Nanobody design against a ribonuclease P protein

The nanobody covers a patch where the end of a helix turns through a short loop into a beta sheet. The patch belongs to the protein component of ribonuclease P from Actinomycetota, and it offers aromatic and aliphatic side chains alongside exposed backbone. All structures and binding outcomes here are computed, not measured.

Target sequence: MRKEARITSGKDYKDVYLNGKSAANKYLVVYFLKKRERGLRLGISISRKVGSAVIRNRIKRLLREAFRHNEAEIKQGYDIVFIVRQPIKGKSFHEVEKAFIDILLRVGLIEKRDETTSDSID

Starting nanobody: EVQLVESGGRLVRTGGSLRLSCAASGYTDGFAGAGWFRQAPGKEREVVAAILLLVGFLWYADSVKGRFTISRDNAKNTVYLQMNSLKPEDTAVYYCARTRRPVGIRSFLGAVQYWGQGTQVTVSS

This is the structural model for those sequences.
Amino acid sequence: MRKEARITSGKDYKDVYLNGKSAANKYLVVYFLKKRERGLRLGISISRKVGSAVIRNRIKRLLREAFRHNEAEIKQGYDIVFIVRQPIKGKSFHEVEKAFIDILLRVGLIEKRDETTSDSID
Amino acid sequence: EVQLVESGGRLVRTGGSLRLSCAASGYTDGFAGAGWFRQAPGKEREVVAAILLLVGFLWYADSVKGRFTISRDNAKNTVYLQMNSLKPEDTAVYYCARTRRPVGIRSFLGAVQYWGQGTQVTVSS
Repeated sequence: MRKEARITSGKDYKDVYLNGKSAANKYLVVYFLKKRERGLRLGISISRKVGSAVIRNRIKRLLREAFRHNEAEIKQGYDIVFIVRQPIKGKSFHEVEKAFIDILLRVGLIEKRDETTSDSID
Repeated sequence: EVQLVESGGRLVRTGGSLRLSCAASGYTDGFAGAGWFRQAPGKEREVVAAILLLVGFLWYADSVKGRFTISRDNAKNTVYLQMNSLKPEDTAVYYCARTRRPVGIRSFLGAVQYWGQGTQVTVSS
């Protein structure tokens, strides 16, 4: 993920929590805020209760990779913050990416083209 | 089922202080948002103070910043509103509110799942 695609200030995180919308699935909570500017920025919040620094850093890498894989399909003009839920610990990249795509579909930030082709792949 | 019970509303003079309490009973796990709303006669219910529990974000309406403080006691499943330097404009019925739905501040009202009964706060001149 490019550096400029990250939310870098506490003020910008607070704006998302104040003015944004939210949803959840089993693994993730998402907050998202429509911005006037074009662009797409990602924030990731992980509680110390989820695990050690090593565990939290792995989860961050997996979410950033899922973002990079799917960035072209995500609506532009948003700040998006993911809050990580404990059941994500130990999950594979494919499971994390599936959860990532699922919640963005649910909130309309990724649009479906064909539901039968968006199923899980083993 | 969750029940919320407010207490602490009463008549006070301008410049006075009050502490409101909101105790939750029932299945109290998994809340994502907690807060205080108020409604004056003839006005819409408005959010006064809130906690986004999943991220620990505290928020206050501009009209009460620096005067009101929201806090919680997890052991008692209770949320408080400390109200200082009260003004006649603070006169309203105060409601506590909670939700398990993830919410932002501006969307909190529409996402409330549990309301308390309300407690009257009256600030005299």

Numbering is sequential along each chain and follows no antibody scheme. The starting design is the initial running best. Its CDR2 lays hydrophobic side chains over target K14, Y17, L18, V29, Y31 and I83, while its CDR3 hydrogen-bonds to the target largely through backbone atoms.

If L54W+F57V is introduced, the predicted verdict is a large impairment of binding. In the starting CDR2, L54 rests on target V29, and F57 lies against K14 and Y17 of the target helix. The mutant cannot be placed reliably, so its contacts are unknown. Crowding at 54 and loss of the ring at 57 are both plausible causes.

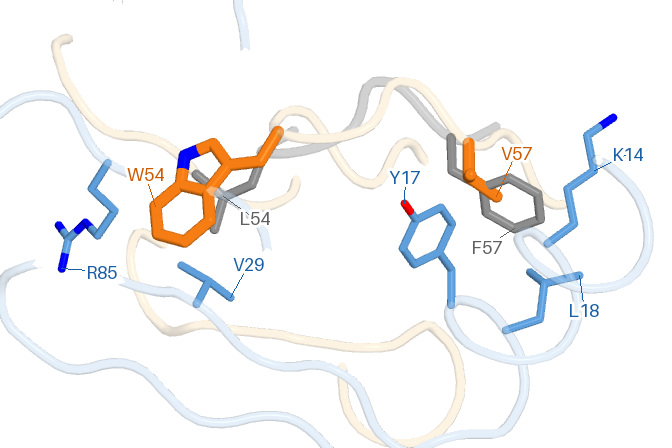
L54W+F57V is shown near target K14, Y17, L18 and V29, with old side chains gray, new ones orange and target residues blue. Dashes in these pictures mark polar contacts in a single prediction; only those that persist from model to model count as bonds in the text.

When P102L+V103W is modeled, the complex is destabilized. Both original CDR3 residues hydrogen-bond through their backbones to target S22, with P102 also touching target A24 and V103 bonding to target Y31. Replacing a rigid proline and adding bulk may disturb this stretch, though the new binding geometry is too uncertain to tell.

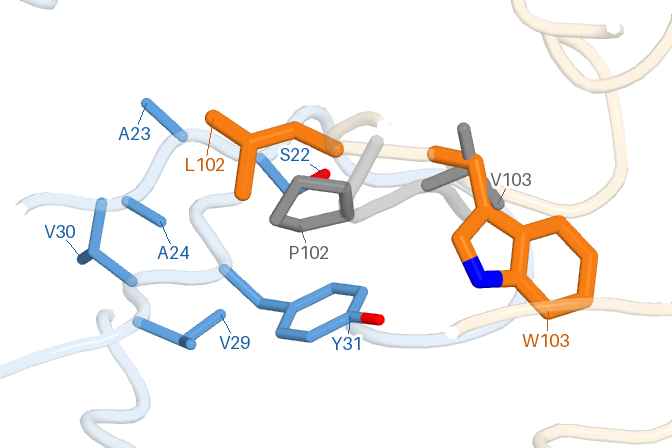
P102L+V103W is laid onto the earlier design's pose, beside target S22, A24, V29 and Y31.

Incorporating G104S+R106S is expected to boost affinity greatly. Binder G104 only grazes the target, whereas S104 hydrogen-bonds to the backbone of target G20 in the loop. At 106, serine gives up arginine's packing and its bond to target N19, but keeps the backbone pairing with target L18 and adds a side-chain bond to that same backbone. Short hydroxyl side chains probably suit the free backbone groups at a helix end. The pair enters the running best.

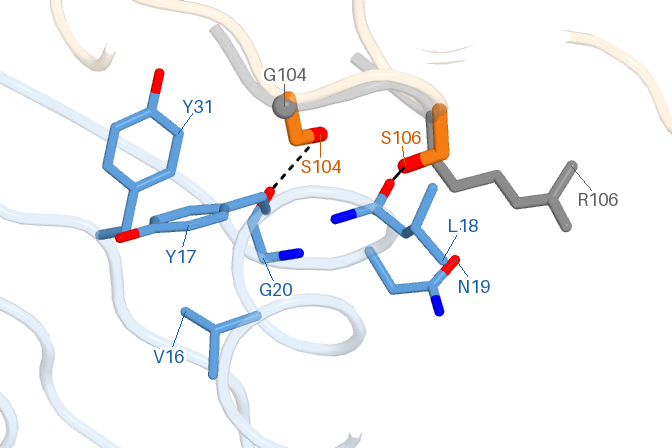
G104S+R106S is shown with target Y17, L18, N19 and G20.

With G33L+L52N+G110S, predicted binding improves. In CDR2, N52 exchanges leucine's packing on target Y17 and Y31 for a hydrogen bond to Y31, whose hydroxyl is a natural partner for an amide. L33 in CDR1 just reaches that tyrosine, and binder position 110 makes no lasting contact before or after. Elsewhere, binder L54 gains target I83, binder P102 shifts its packing from target S22 and A23 to V29 and bonds to Y31, and binder V103 loses its bond to target S22. The credit cannot be divided, and all three mutations carry forward.

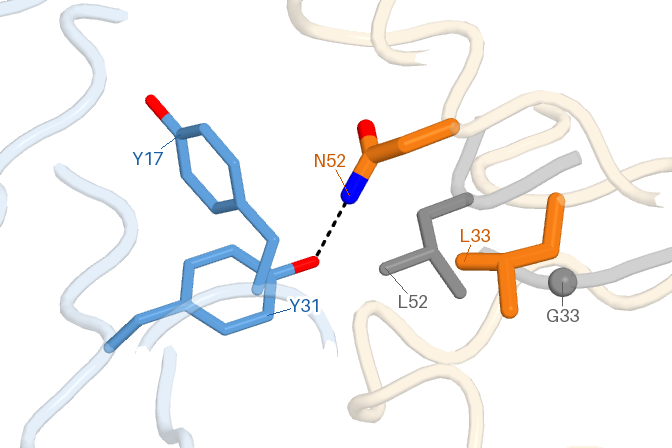
G33L+L52N is shown beside target Y17 and Y31.

Here S104N+S106T lowers predicted binding. In the running best, S104 now bonds to the backbones of target L18 and G20 and nestles against L18, N19 and G20. Asparagine retains all of this except the L18 bond. T106 loses its hydrogen bonds to target L18 and only brushes the surface, perhaps because a branch so near the backbone fits poorly.

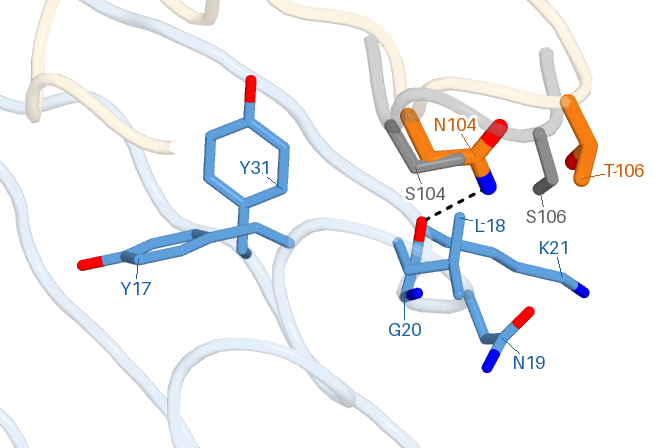
S104N+S106T is shown with target L18, N19 and G20.

If F57W+S106L is introduced, the forecast is severely impaired binding. W57 keeps the contacts with target K14 and Y17 and extends to L18. L106 retains its backbone pairing with target L18 but replaces the hydroxyl bond with packing. Binder I105 also loses its backbone bond to target L18, and binder S104 its packing on target G20. The added hydrophobic contact apparently does not repay these losses.

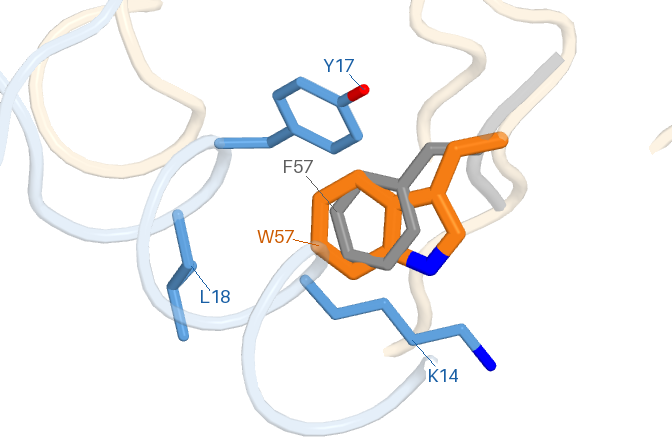
F57W is shown against target K14, Y17 and L18.

Incorporating V55T+P102I+S104L is predicted to reduce affinity sharply. The mutations put a polar group where V55 meets target Y17 and I83, remove the proline that sits on target V29, and take away the hydroxyl that bonds to the target loop. Any of these could matter, and no dependable model of the complex emerges to separate them.

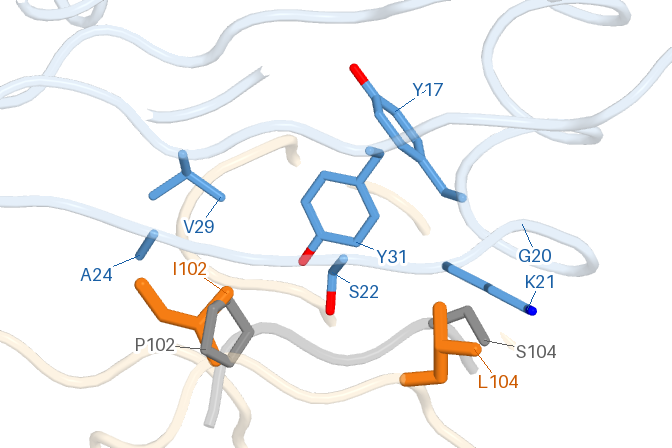
P102I+S104L is shown near target G20, S22, V29 and Y31.

When S104T+I105T is modeled, the complex is essentially unaffected, and the running best stands. T104 trades serine's hydrogen bonds for packing against target Y17, G20, K21 and Y31. Like isoleucine, T105 touches target L18 and pairs with the backbone of target Y17, but it lacks the backbone bond to L18. The new packing may offset the missing bonds.

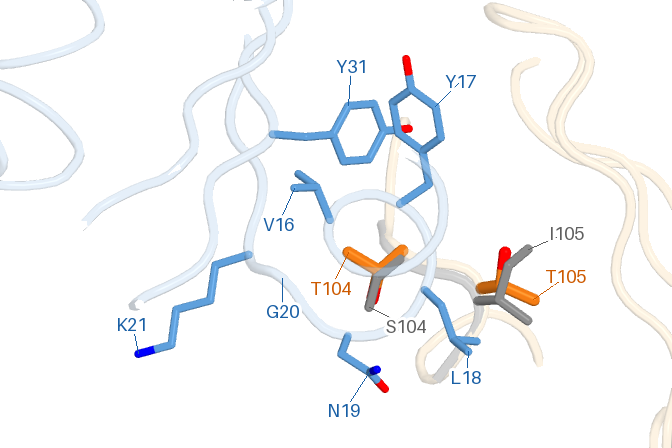
S104T+I105T is shown with target Y17, L18, G20, K21 and Y31.

With S104G+S106Y, predicted binding holds about steady, so both serines stay. Their side-chain bonds disappear in the mutant, but G104 pairs backbone to backbone with target G20, and Y106 keeps its backbone bond to target L18 while lying over L18 and N19. Binder K65 also comes close to the like-charged target K14. A large residue at 106 thus seems tolerable, at least alongside glycine at 104.

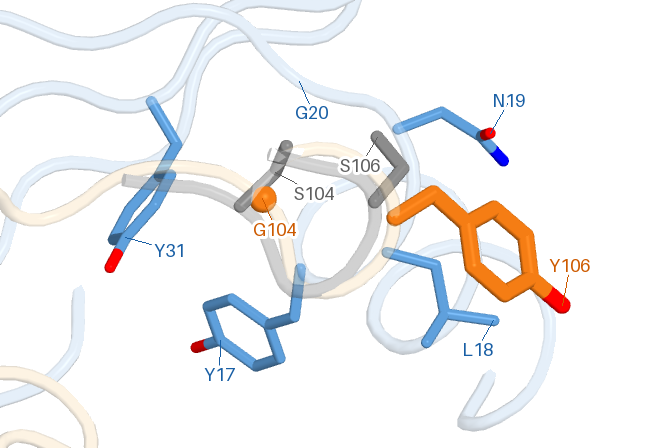
S104G+S106Y is shown beside target L18, N19 and G20.

Here F57T+W59F+S106M lowers computed binding. The smaller CDR2 residues keep their partners, T57 on target K14 and Y17 and F59 on target L18, though they presumably cover less of the helix. M106 preserves the backbone pairing with target L18 and leans on L18 and N19, but cannot supply serine's hydroxyl bond. The cost could arise in either loop.

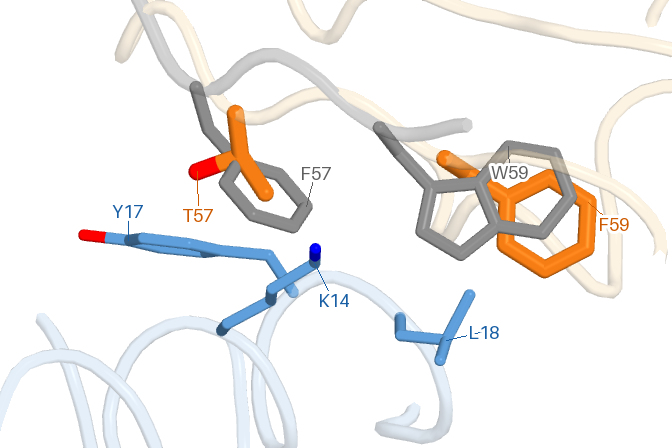
F57T+W59F is shown against target K14, Y17 and L18.

If S107R+L109R is introduced, the predicted verdict is improved binding. Neither original CDR3 residue holds a steady contact with the target. R107 now hydrogen-bonds to the backbones of target N19 and G20, a job suited to a long side chain rich in hydrogen-bond donors, while R109 remains unengaged. The contacts point to 107, but neither mutation is tested alone, and both join the running best.

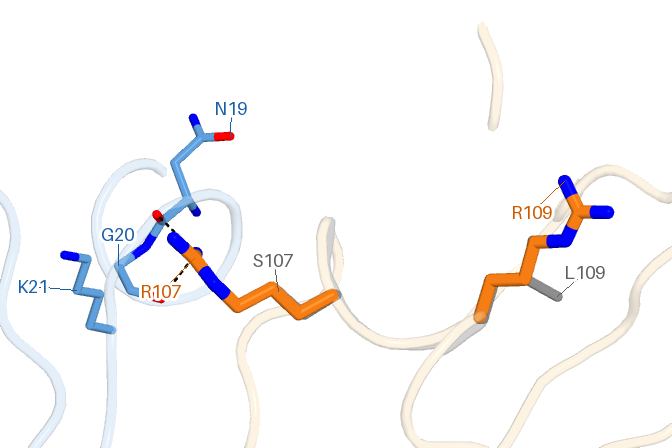
S107R+L109R is shown with target N19, G20 and K21.

When F57Y+S104N is modeled, the complex is strongly destabilized. Y57 meets target K14 and Y17 as phenylalanine does. N104 keeps only the bond to target G20, and its neighbors loosen: I105 loses its backbone bond to target Y17 and its packing on L18, and S106 loses its backbone pairing with target L18. This suggests that asparagine displaces CDR3, although the added hydroxyl at 57 may contribute.

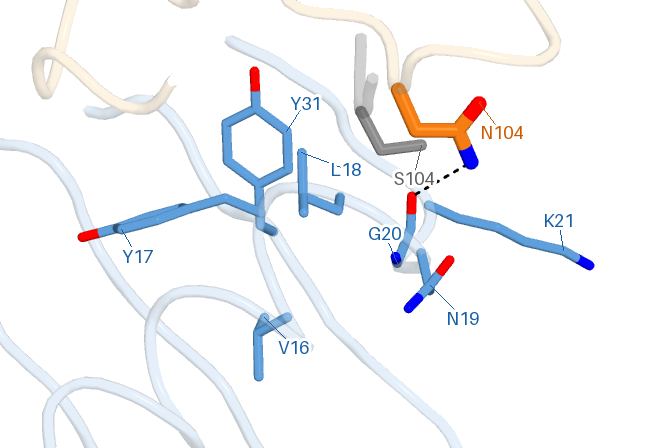
S104N is shown near target Y17, L18, N19 and G20.

Incorporating L54N+S104L is expected to reduce affinity greatly. Binder L54 makes a hydrophobic contact with target I83, for which asparagine is poorly suited, and leucine at 104 cannot reproduce serine's bonds to the target backbone. As in the earlier design containing S104L, the nanobody finds no trustworthy placement, so these explanations remain inferences.

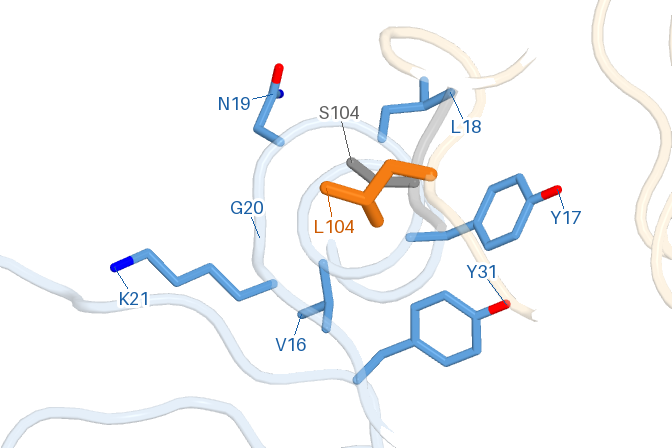
S104L is shown beside target Y17, L18, G20 and Y31.

With V55I+V103S, predicted binding weakens severely. I55 touches target Y17 and I83, just as valine does. Binder V103 only skims target S22 and Y31, whereas S103 makes a backbone bond to Y31 as binder P102 loses its own. These modest changes in contact do not explain so large a drop.

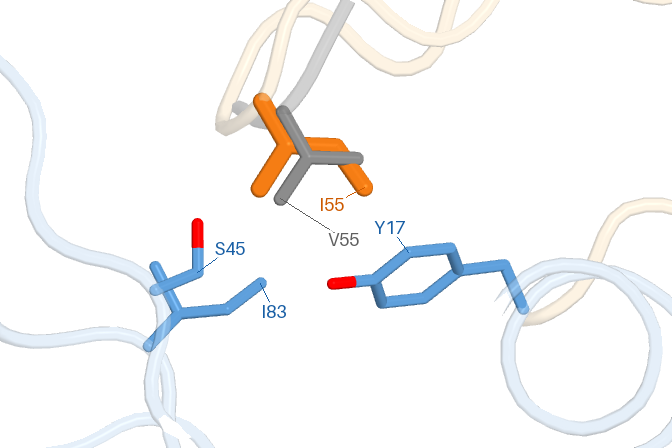
V55I is shown with target Y17, S45 and I83.

Here P102T+S106G greatly lowers modeled binding. T102 still bonds to target S22 and rests on V29, but the backbone bond to target Y31 passes to binder V103. G106 keeps its backbone pairing with target L18 without serine's side-chain bond, and binder I105 loses its bond to L18. Both mutations allow more backbone motion, which may make CDR3 costlier to hold in its bound shape.

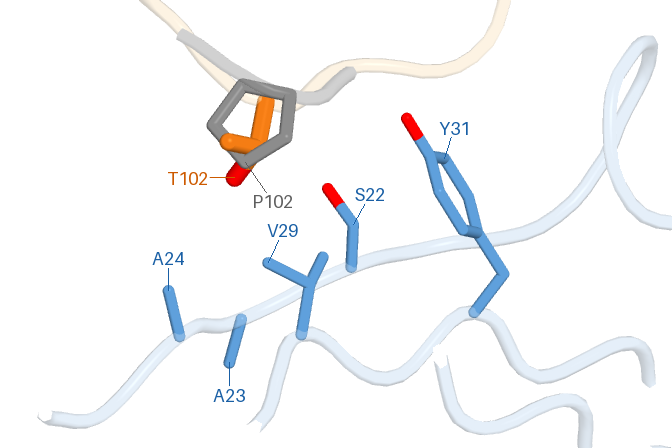
P102T is shown near target S22, A24, V29 and Y31.

If N52L+S106G is introduced, the forecast is impaired binding. Restoring leucine at 52 recovers packing on target Y17 and Y31 at the price of the hydrogen bond to Y31, and G106 again lacks the hydroxyl bond to target L18. Binder V103 gains a backbone bond to target Y31, but V55 leaves target Y17, and S104's packing and I105's backbone bond with target L18 both disappear. The result is consistent with a preference for N52 and S106, without isolating either.

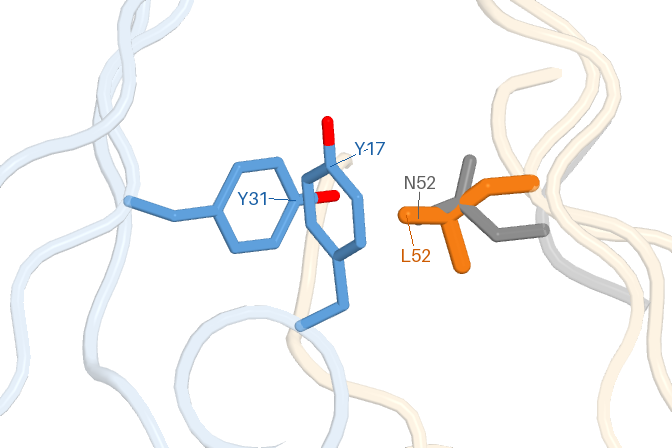
N52L is shown beside target Y17 and Y31.

When S104T+S106K is modeled, the complex is greatly destabilized. T104 again exchanges hydrogen bonds for packing on target Y17, G20, K21 and Y31. K106 bonds to target N19 but abandons serine's bonds to L18, and binder I105 also loses its backbone bond there. Since S104T is tolerated alongside I105T, suspicion falls on the lysine or on removing both serines in this combination.

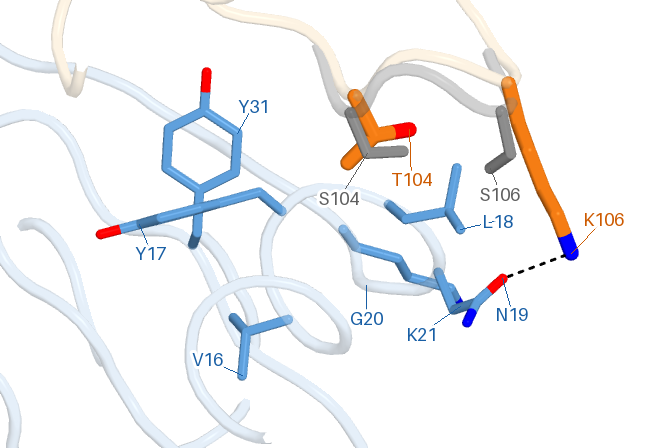
S104T+S106K is shown with target Y17, L18, N19, G20 and K21.

The best design overall carries G33L+L52N+G104S+R106S+S107R+L109R+G110S. It is predicted to bind far better than the starting nanobody, and its interface is modeled with confidence.

Final nanobody: EVQLVESGGRLVRTGGSLRLSCAASGYTDGFALAGWFRQAPGKEREVVAAINLLVGFLWYADSVKGRFTISRDNAKNTVYLQMNSLKPEDTAVYYCARTRRPVSISRFRSAVQYWGQGTQVTVSS

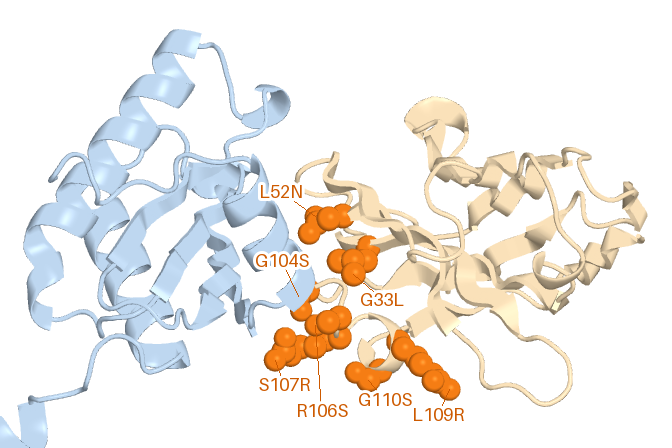
The whole final complex is shown with the target pale blue, the binder pale orange and side chains that differ from the start as orange spheres.

The predictions favor a binder that hydrogen-bonds to the target's exposed backbone from Y17 to G20. Binder I105 and S106 supply the backbone pairing, the serines at 104 and 106 add short side-chain bonds, and arginine at 107 reaches target N19 and G20. On the sheet, they favor proline at binder 102, against target S22, V29 and Y31, and asparagine at binder 52 as a partner for target Y31. The rest of the CDR2 contact is best left hydrophobic, with L54 and V55 over target I83 and the aromatic F57 and W59 along the helix. Binder L33, R109 and S110 arrive in improved designs but make little or no contact.

The predictions discourage leucine or asparagine at binder 104 and the replacements tried at 54, 55, 57, 59, 102 and 103. Every design that replaces S106 also fares worse, except the one pairing tyrosine there with glycine at 104. Because all mutations come in groups, these preferences are inferred from combinations. Taken together, they favor preserving CDR3's hydrogen bonds to the end of the target helix over adding bulk for extra packing.